Researcher: The surface to cover on CopZ, a copper chaperone from a Clostridiaceae bacterium, consists of loops and the ends of neighbouring helices and strands. The binder is an antibody Fv.

Target: MSGQNIAFNVEGMSCEHCVNAIKAALTKLNGVYDVIVDLNSKRVAVEYDEERVSADILRETIEDAGYKVR

Starting design: VH: QVQLVESGGGVVRPGRSLRLSCAASGFTFSKTAMNWVRQAPGKGLEWVAYISKDGSRKYYRDSVKGRFTISRDDSKNTLYLQMNSLRTEDTAVYYCARFLQEIQTIRGPEVEGAVWGLGTTVTVSS VL: DIVMTQSPLSLSVTPGEPASISCRSSQSLLLLNGDNDLDWYLQKPGHSPQLLIYLDSNRASGVPDRFSGSGSGTEYTLKISRVEAEDVGVYYCMQTRHSRRTFGQGTKLEIK

What meets what?

Modeller: Every structure and binding outcome here is computed, not measured. Numbering runs sequentially along each chain; binder residues carry VH or VL, and the rest are CopZ's. The first VL binding loop lies along Thr27 to Asp34, the second VH loop faces acidic Glu50 and Glu51, and both chains meet at Arg52.

Researcher: The first round is VH S52K with VL L31Q/N33S/D35N. VH Ser52 grazes Glu50 and Glu51, VL Leu31 rests on Tyr33, VL Asn33 contacts Thr27 and Lys28, and VL Asp35 skims Asn30. Should I worry about binding?

Modeller: No, it is predicted to improve, and this becomes the incumbent. VH Lys52 takes over the Glu50 salt bridge from VH Arg57. VL Gln31 lies against Asn30 and hydrogen-bonds to the Gly31 backbone, while VL Ser33 and VL Asn35 hydrogen-bond to Asn30. Neutral polar groups seem to suit this loop, though no single change can take the credit.

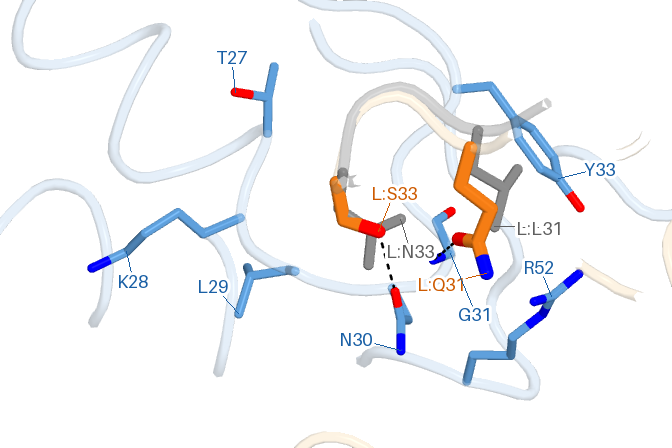
VL N33S/L31Q near Thr27, Asn30 and Tyr33, with old side chains gray, new ones orange and target residues blue. Only one of the repeated predictions is pictured each time, with dashes for its possible hydrogen bonds; a bond that most other predictions lack is treated as absent in the text.

Researcher: Could VH K53I/T105M with VL L32Y/H98L weaken the interaction? VH Lys53 has no steady partner, VH Thr105 brushes Ile57, VL Leu32 sits against Thr27 and Tyr33, and VL His98 touches Met1.

Modeller: Yes, predicted binding is far weaker, with no reliable placement of the binder. Tyrosine may be too bulky for the leucine's site, but the other changes could also be responsible.

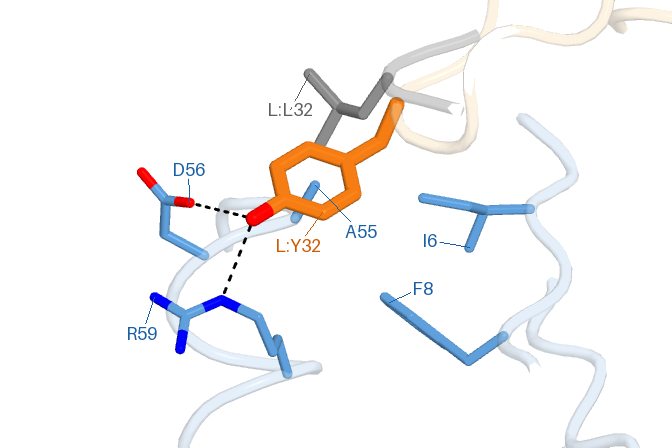
VL L32Y, with the old binder laid onto the new pose, near Ile6, Phe8 and Arg59.

Researcher: Does VL N35D/D37G/T96D/R97P improve complementarity? VL Asn35 bonds to Asn30, and VL Asp37 forms a salt bridge with Arg52. VL Thr96 grazes Arg52, while VL Arg97 lies near it and against Tyr33.

Modeller: No, modelled binding worsens greatly, and the pose is uncertain. Glycine cannot keep the salt bridge and proline constrains the backbone, either of which might contribute.

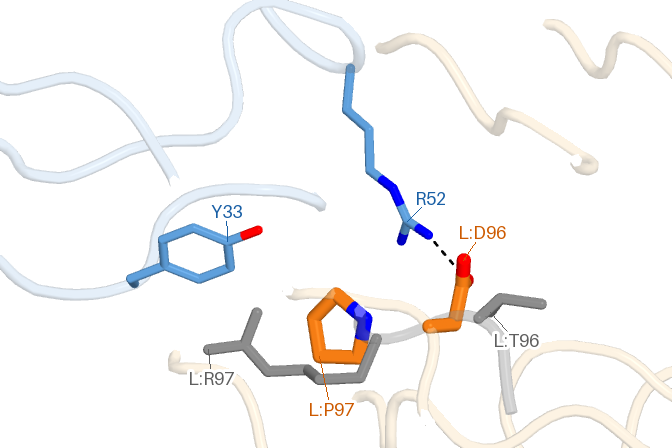
VL R97P/T96D beside Tyr33 and Arg52.

Researcher: Compare VH K52R/Y59M plus VL R97M/H98F with the incumbent. VH Lys52 pairs with Glu50, VL Arg97 leans on Tyr33, and Met1 meets VL His98 and, faintly, VH Tyr59. Which is predicted to bind more tightly?

Modeller: The incumbent, by a wide computed margin. The variant has no dependable pose to explain why. Keeping a positive charge at VH 52 is evidently not enough in this combination.

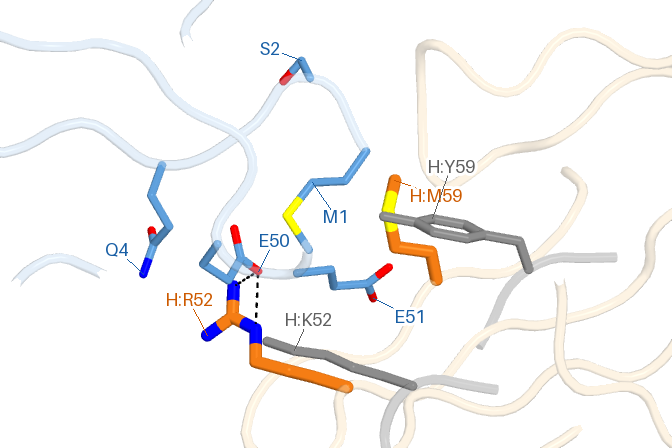
VH K52R/Y59M near Met1, Glu50 and Glu51.

Researcher: True or false: VL D37Q alone, replacing the aspartate paired with Arg52, would outperform the incumbent.

Modeller: False, it is predicted to fall far behind, without a settled pose. Glutamine can hydrogen-bond but is longer and uncharged. This isolated change suggests that the salt bridge to Arg52 anchors the interface.

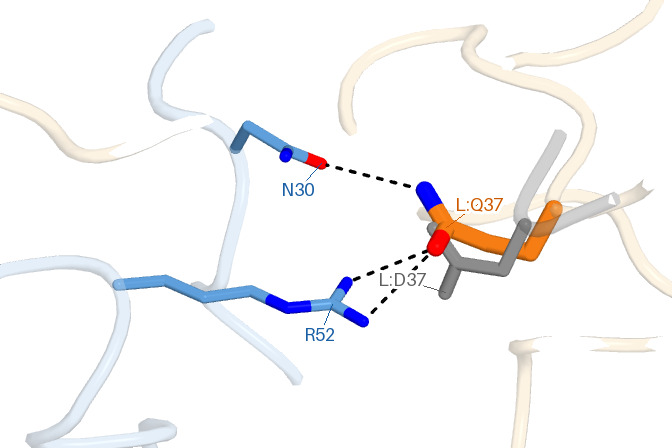
VL D37Q beside Asn30 and Arg52.

Researcher: Might VH R57K with VL Q31G wreck binding? VH Arg57 now only brushes Met1, Gly3 and Gln4, while VL Gln31 contacts Asn30 and the Gly31 backbone.

Modeller: Yes, binding is predicted to worsen sharply, and the placement is unreliable. Glycine removes a hydrogen-bonding side chain and may loosen the loop, although its effect cannot be separated from the VH change.

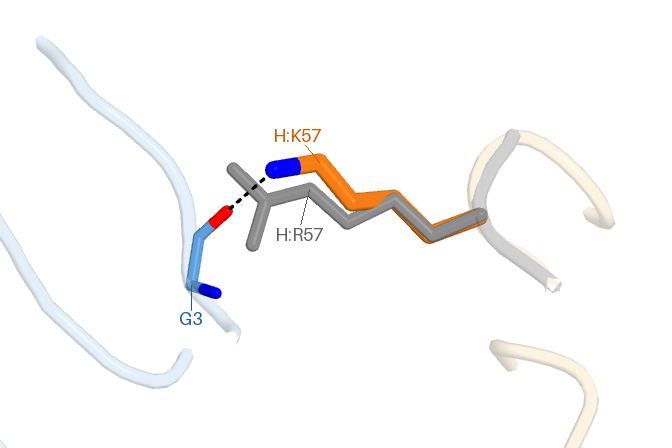
VH R57K near Gly3, with the old binder overlaid on the new pose.

Researcher: Could VH Q101L weaken the interaction? The glutamine rests against Arg52.

Modeller: Unlikely; predicted binding strengthens, making this the incumbent. VH Leu101 lies against both Glu51 and Arg52, probably exploiting the nonpolar carbons beneath their charged tips. Elsewhere, VL Gln31 gains a hydrogen bond to Asn30 and contact with Tyr33, while VL Ser33 loses its Asn30 bond.

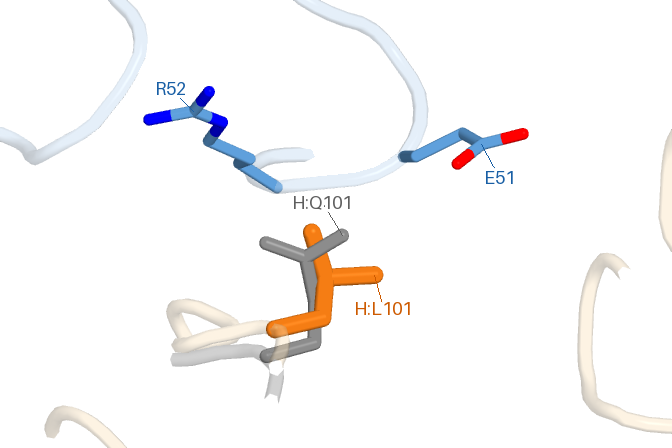
VH Q101L beside Glu51 and Arg52.

Researcher: Does VH I106R improve the fit? The isoleucine only just reaches Ile57 and Glu60.

Modeller: No, computed binding worsens, even though the arginine forms a salt bridge with Glu60 on the helix. The contacts don't explain the loss. Perhaps the pairing fails to repay the cost of shedding water and immobilizing a long side chain.

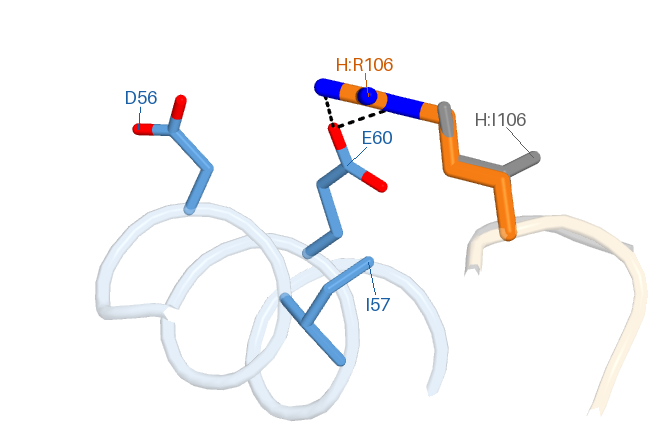
VH I106R near Asp56, Ile57 and Glu60.

Researcher: Which is expected to bind more tightly, VH L101E/Q104D or the incumbent? VH Leu101 covers Glu51 and Arg52. VH Gln104 nestles against Leu29 and Val53 and shares a backbone hydrogen bond with Arg52.

Modeller: The incumbent is predicted to be far ahead, and the variant finds no convincing pose. One new acid would sit near Glu51 and the other against hydrophobic residues, so either could be costly.

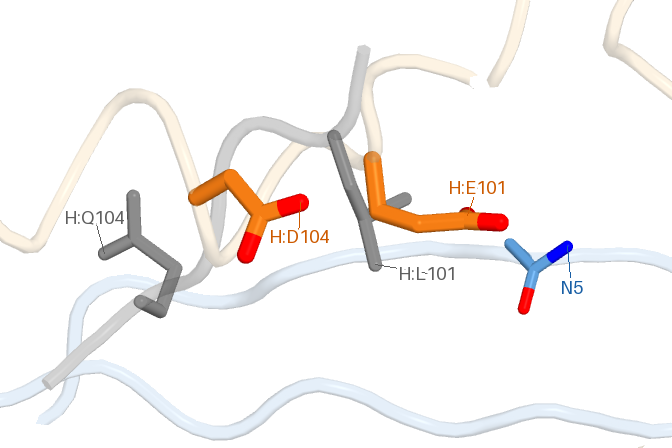
VH Q104D/L101E near Asn5, with the old binder superimposed on the new pose.

Researcher: True or false: VH K31D, replacing a lysine with no steady target contact, would beat the incumbent.

Modeller: False, they roughly tie in predicted binding, so the incumbent stays. The aspartate has no steady contact either, which probably explains why reversing the charge matters so little.

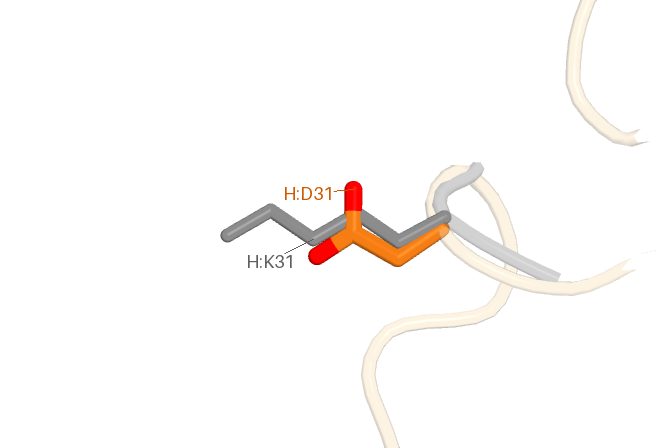
VH K31D, with no target residue close enough to draw.

Researcher: Should I be worried about VL Q31E? The glutamine hydrogen-bonds to Asn30 and the Gly31 backbone and touches Tyr33.

Modeller: Yes, binding is predicted to be much worse. Glutamate keeps the Gly31 bond and gains a salt bridge with Arg52, but loses the Asn30 bond and Tyr33 contact. Hydrogen bonds from VL Leu32 to Val32 and from VL Asp37 to Tyr33 also disappear. Swapping an amide for a similarly shaped carboxylate seems to upset the surrounding network.

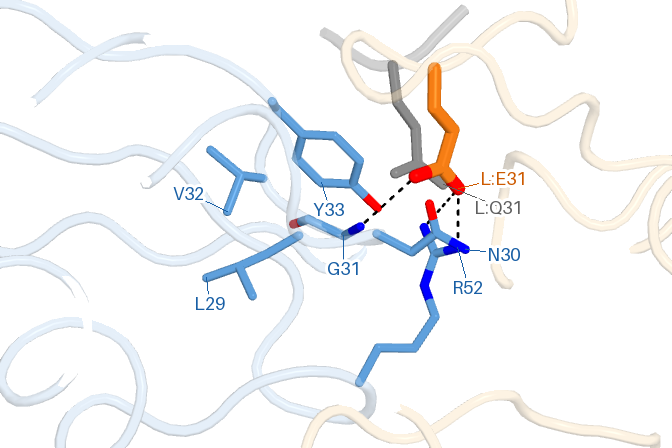
VL Q31E among Asn30, Gly31, Tyr33 and Arg52.

Researcher: Could VH I103V with VL S33N weaken the interaction? VH Ile103 skims Glu51 and Arg52. VL Ser33 touches Lys28 and bonds backbone to backbone with Thr27.

Modeller: Unlikely; it is predicted to strengthen it, and this becomes the incumbent. The restored VL Asn33 keeps those contacts and adds a hydrogen bond to the Leu29 backbone, while VH Val103 makes only glancing contact. Asparagine's longer reach may help, but neither change is tested alone.

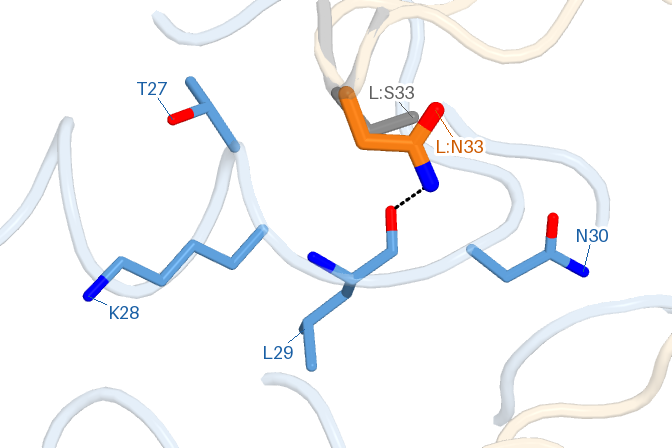
VL S33N along Thr27, Lys28, Leu29 and Asn30.

Researcher: Does VH K52S/R57N/E102I with VL Q31G improve complementarity? VH Lys52 and VH Arg57 now both pair with Glu50, VH Glu102 contacts Asn30, and VL Gln31 engages Asn30, Gly31 and Tyr33.

Modeller: No, modelled binding drops steeply, leaving no trustworthy pose. Removing Glu50's positive partners while disturbing the Asn30 region plausibly undermines both patches at once.

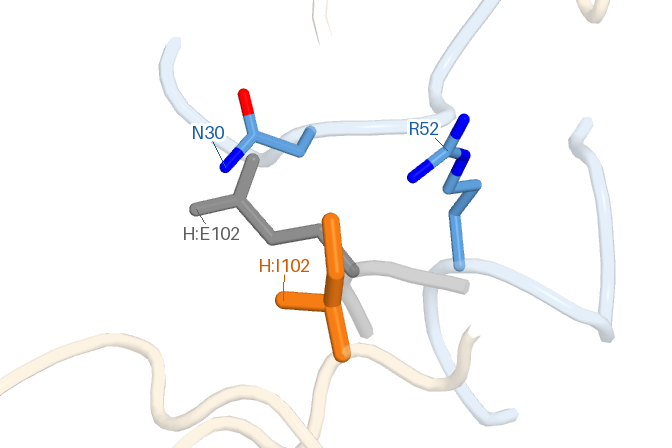
VH E102I near Asn30 and Arg52, with the old binder laid over the new pose.

Researcher: Compare VH L101D with the incumbent, whose leucine lies across Glu51 and Arg52. Which has the tighter modelled binding?

Modeller: The incumbent, and the predicted gap is large. Aspartate forms a salt bridge with Arg52 but sits close to negative Glu51 and gives up the leucine's packing. Repulsion and lost nonpolar contact probably outweigh the attraction, consistent with the earlier variant carrying glutamate here.

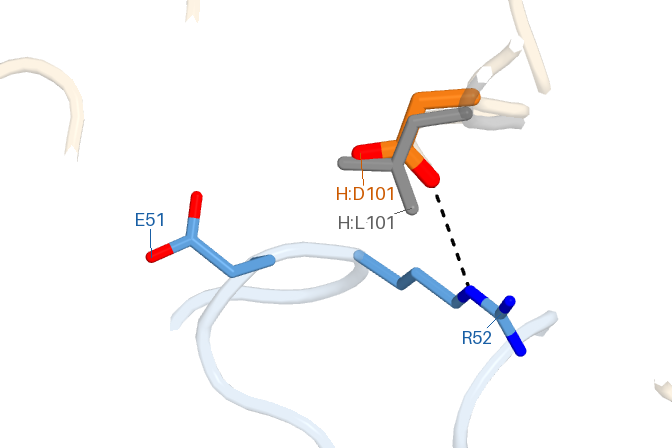
VH L101D next to Glu51 and Arg52.

Researcher: True or false: VH R57S/Y59F with VL Q31G/L32S would outperform the incumbent. VH Arg57 pairs with Glu50, VH Tyr59 touches Met1, and VL Gln31 meets Asn30, Gly31 and Tyr33. VL Leu32 fits against Thr27, Val32, Tyr33 and Asp34.

Modeller: False, predicted binding is far poorer and the pose is unresolved. Smaller side chains would likely surrender packing and polar bonds together, though each change's share is unknown.

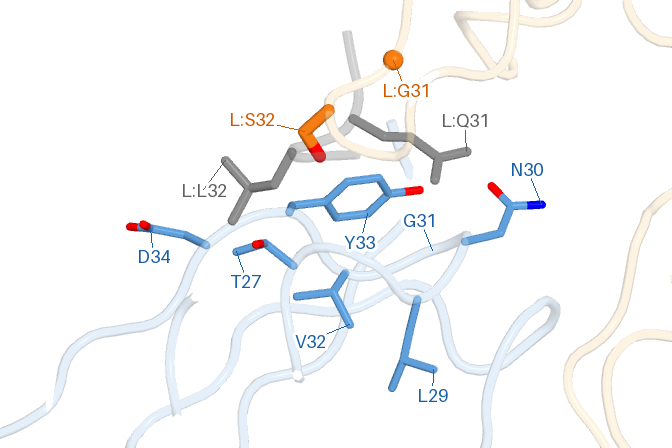
VL L32S/Q31G near Thr27, Asn30, Val32 and Tyr33.

Researcher: Which design is best overall?

Modeller: The one carrying VH S52K/Q101L/I103V and VL L31Q/D35N, with VL Asn33 as it began. It is predicted to bind far better than the start, with a confidently modelled interface.

Final design: VH: QVQLVESGGGVVRPGRSLRLSCAASGFTFSKTAMNWVRQAPGKGLEWVAYIKKDGSRKYYRDSVKGRFTISRDDSKNTLYLQMNSLRTEDTAVYYCARFLLEVQTIRGPEVEGAVWGLGTTVTVSS VL: DIVMTQSPLSLSVTPGEPASISCRSSQSLLQLNGNNDLDWYLQKPGHSPQLLIYLDSNRASGVPDRFSGSGSGTEYTLKISRVEAEDVGVYYCMQTRHSRRTFGQGTKLEIK

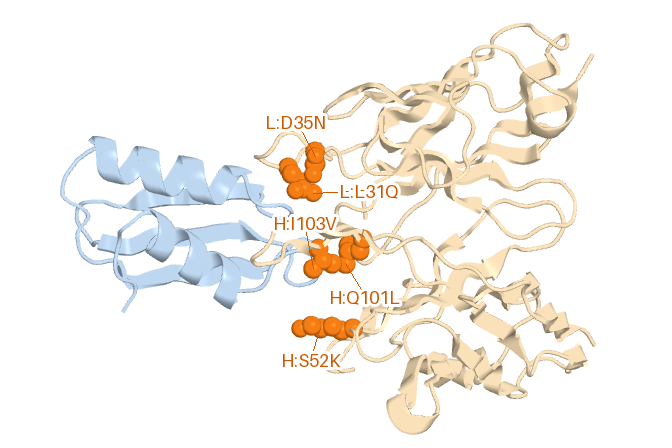
The final complex, with CopZ pale blue, the binder pale orange and side chains that differ from the start as orange spheres.

Researcher: What does this target want from a binder?

Modeller: The predictions favor aspartate at VL 37 for Arg52, nonpolar leucine at VH 101 across Glu51 and Arg52, neutral glutamine at VL 31 for the Asn30 loop, and isoleucine over arginine at VH 106. Single changes support each of these.

With less direct evidence, they favor positive side chains at VH 52 and VH 57 facing Glu50, asparagines at VL 33 and VL 35 for hydrogen bonding, leucine at VL 32 against Tyr33, and glutamine at VH 104 against Leu29 and Val53.

They argue against acids at VH 101 or VL 31, and against combinations that shrink contact residues to glycine or serine. A new salt bridge is no guarantee of better predicted binding, especially when it costs existing packing or hydrogen bonds.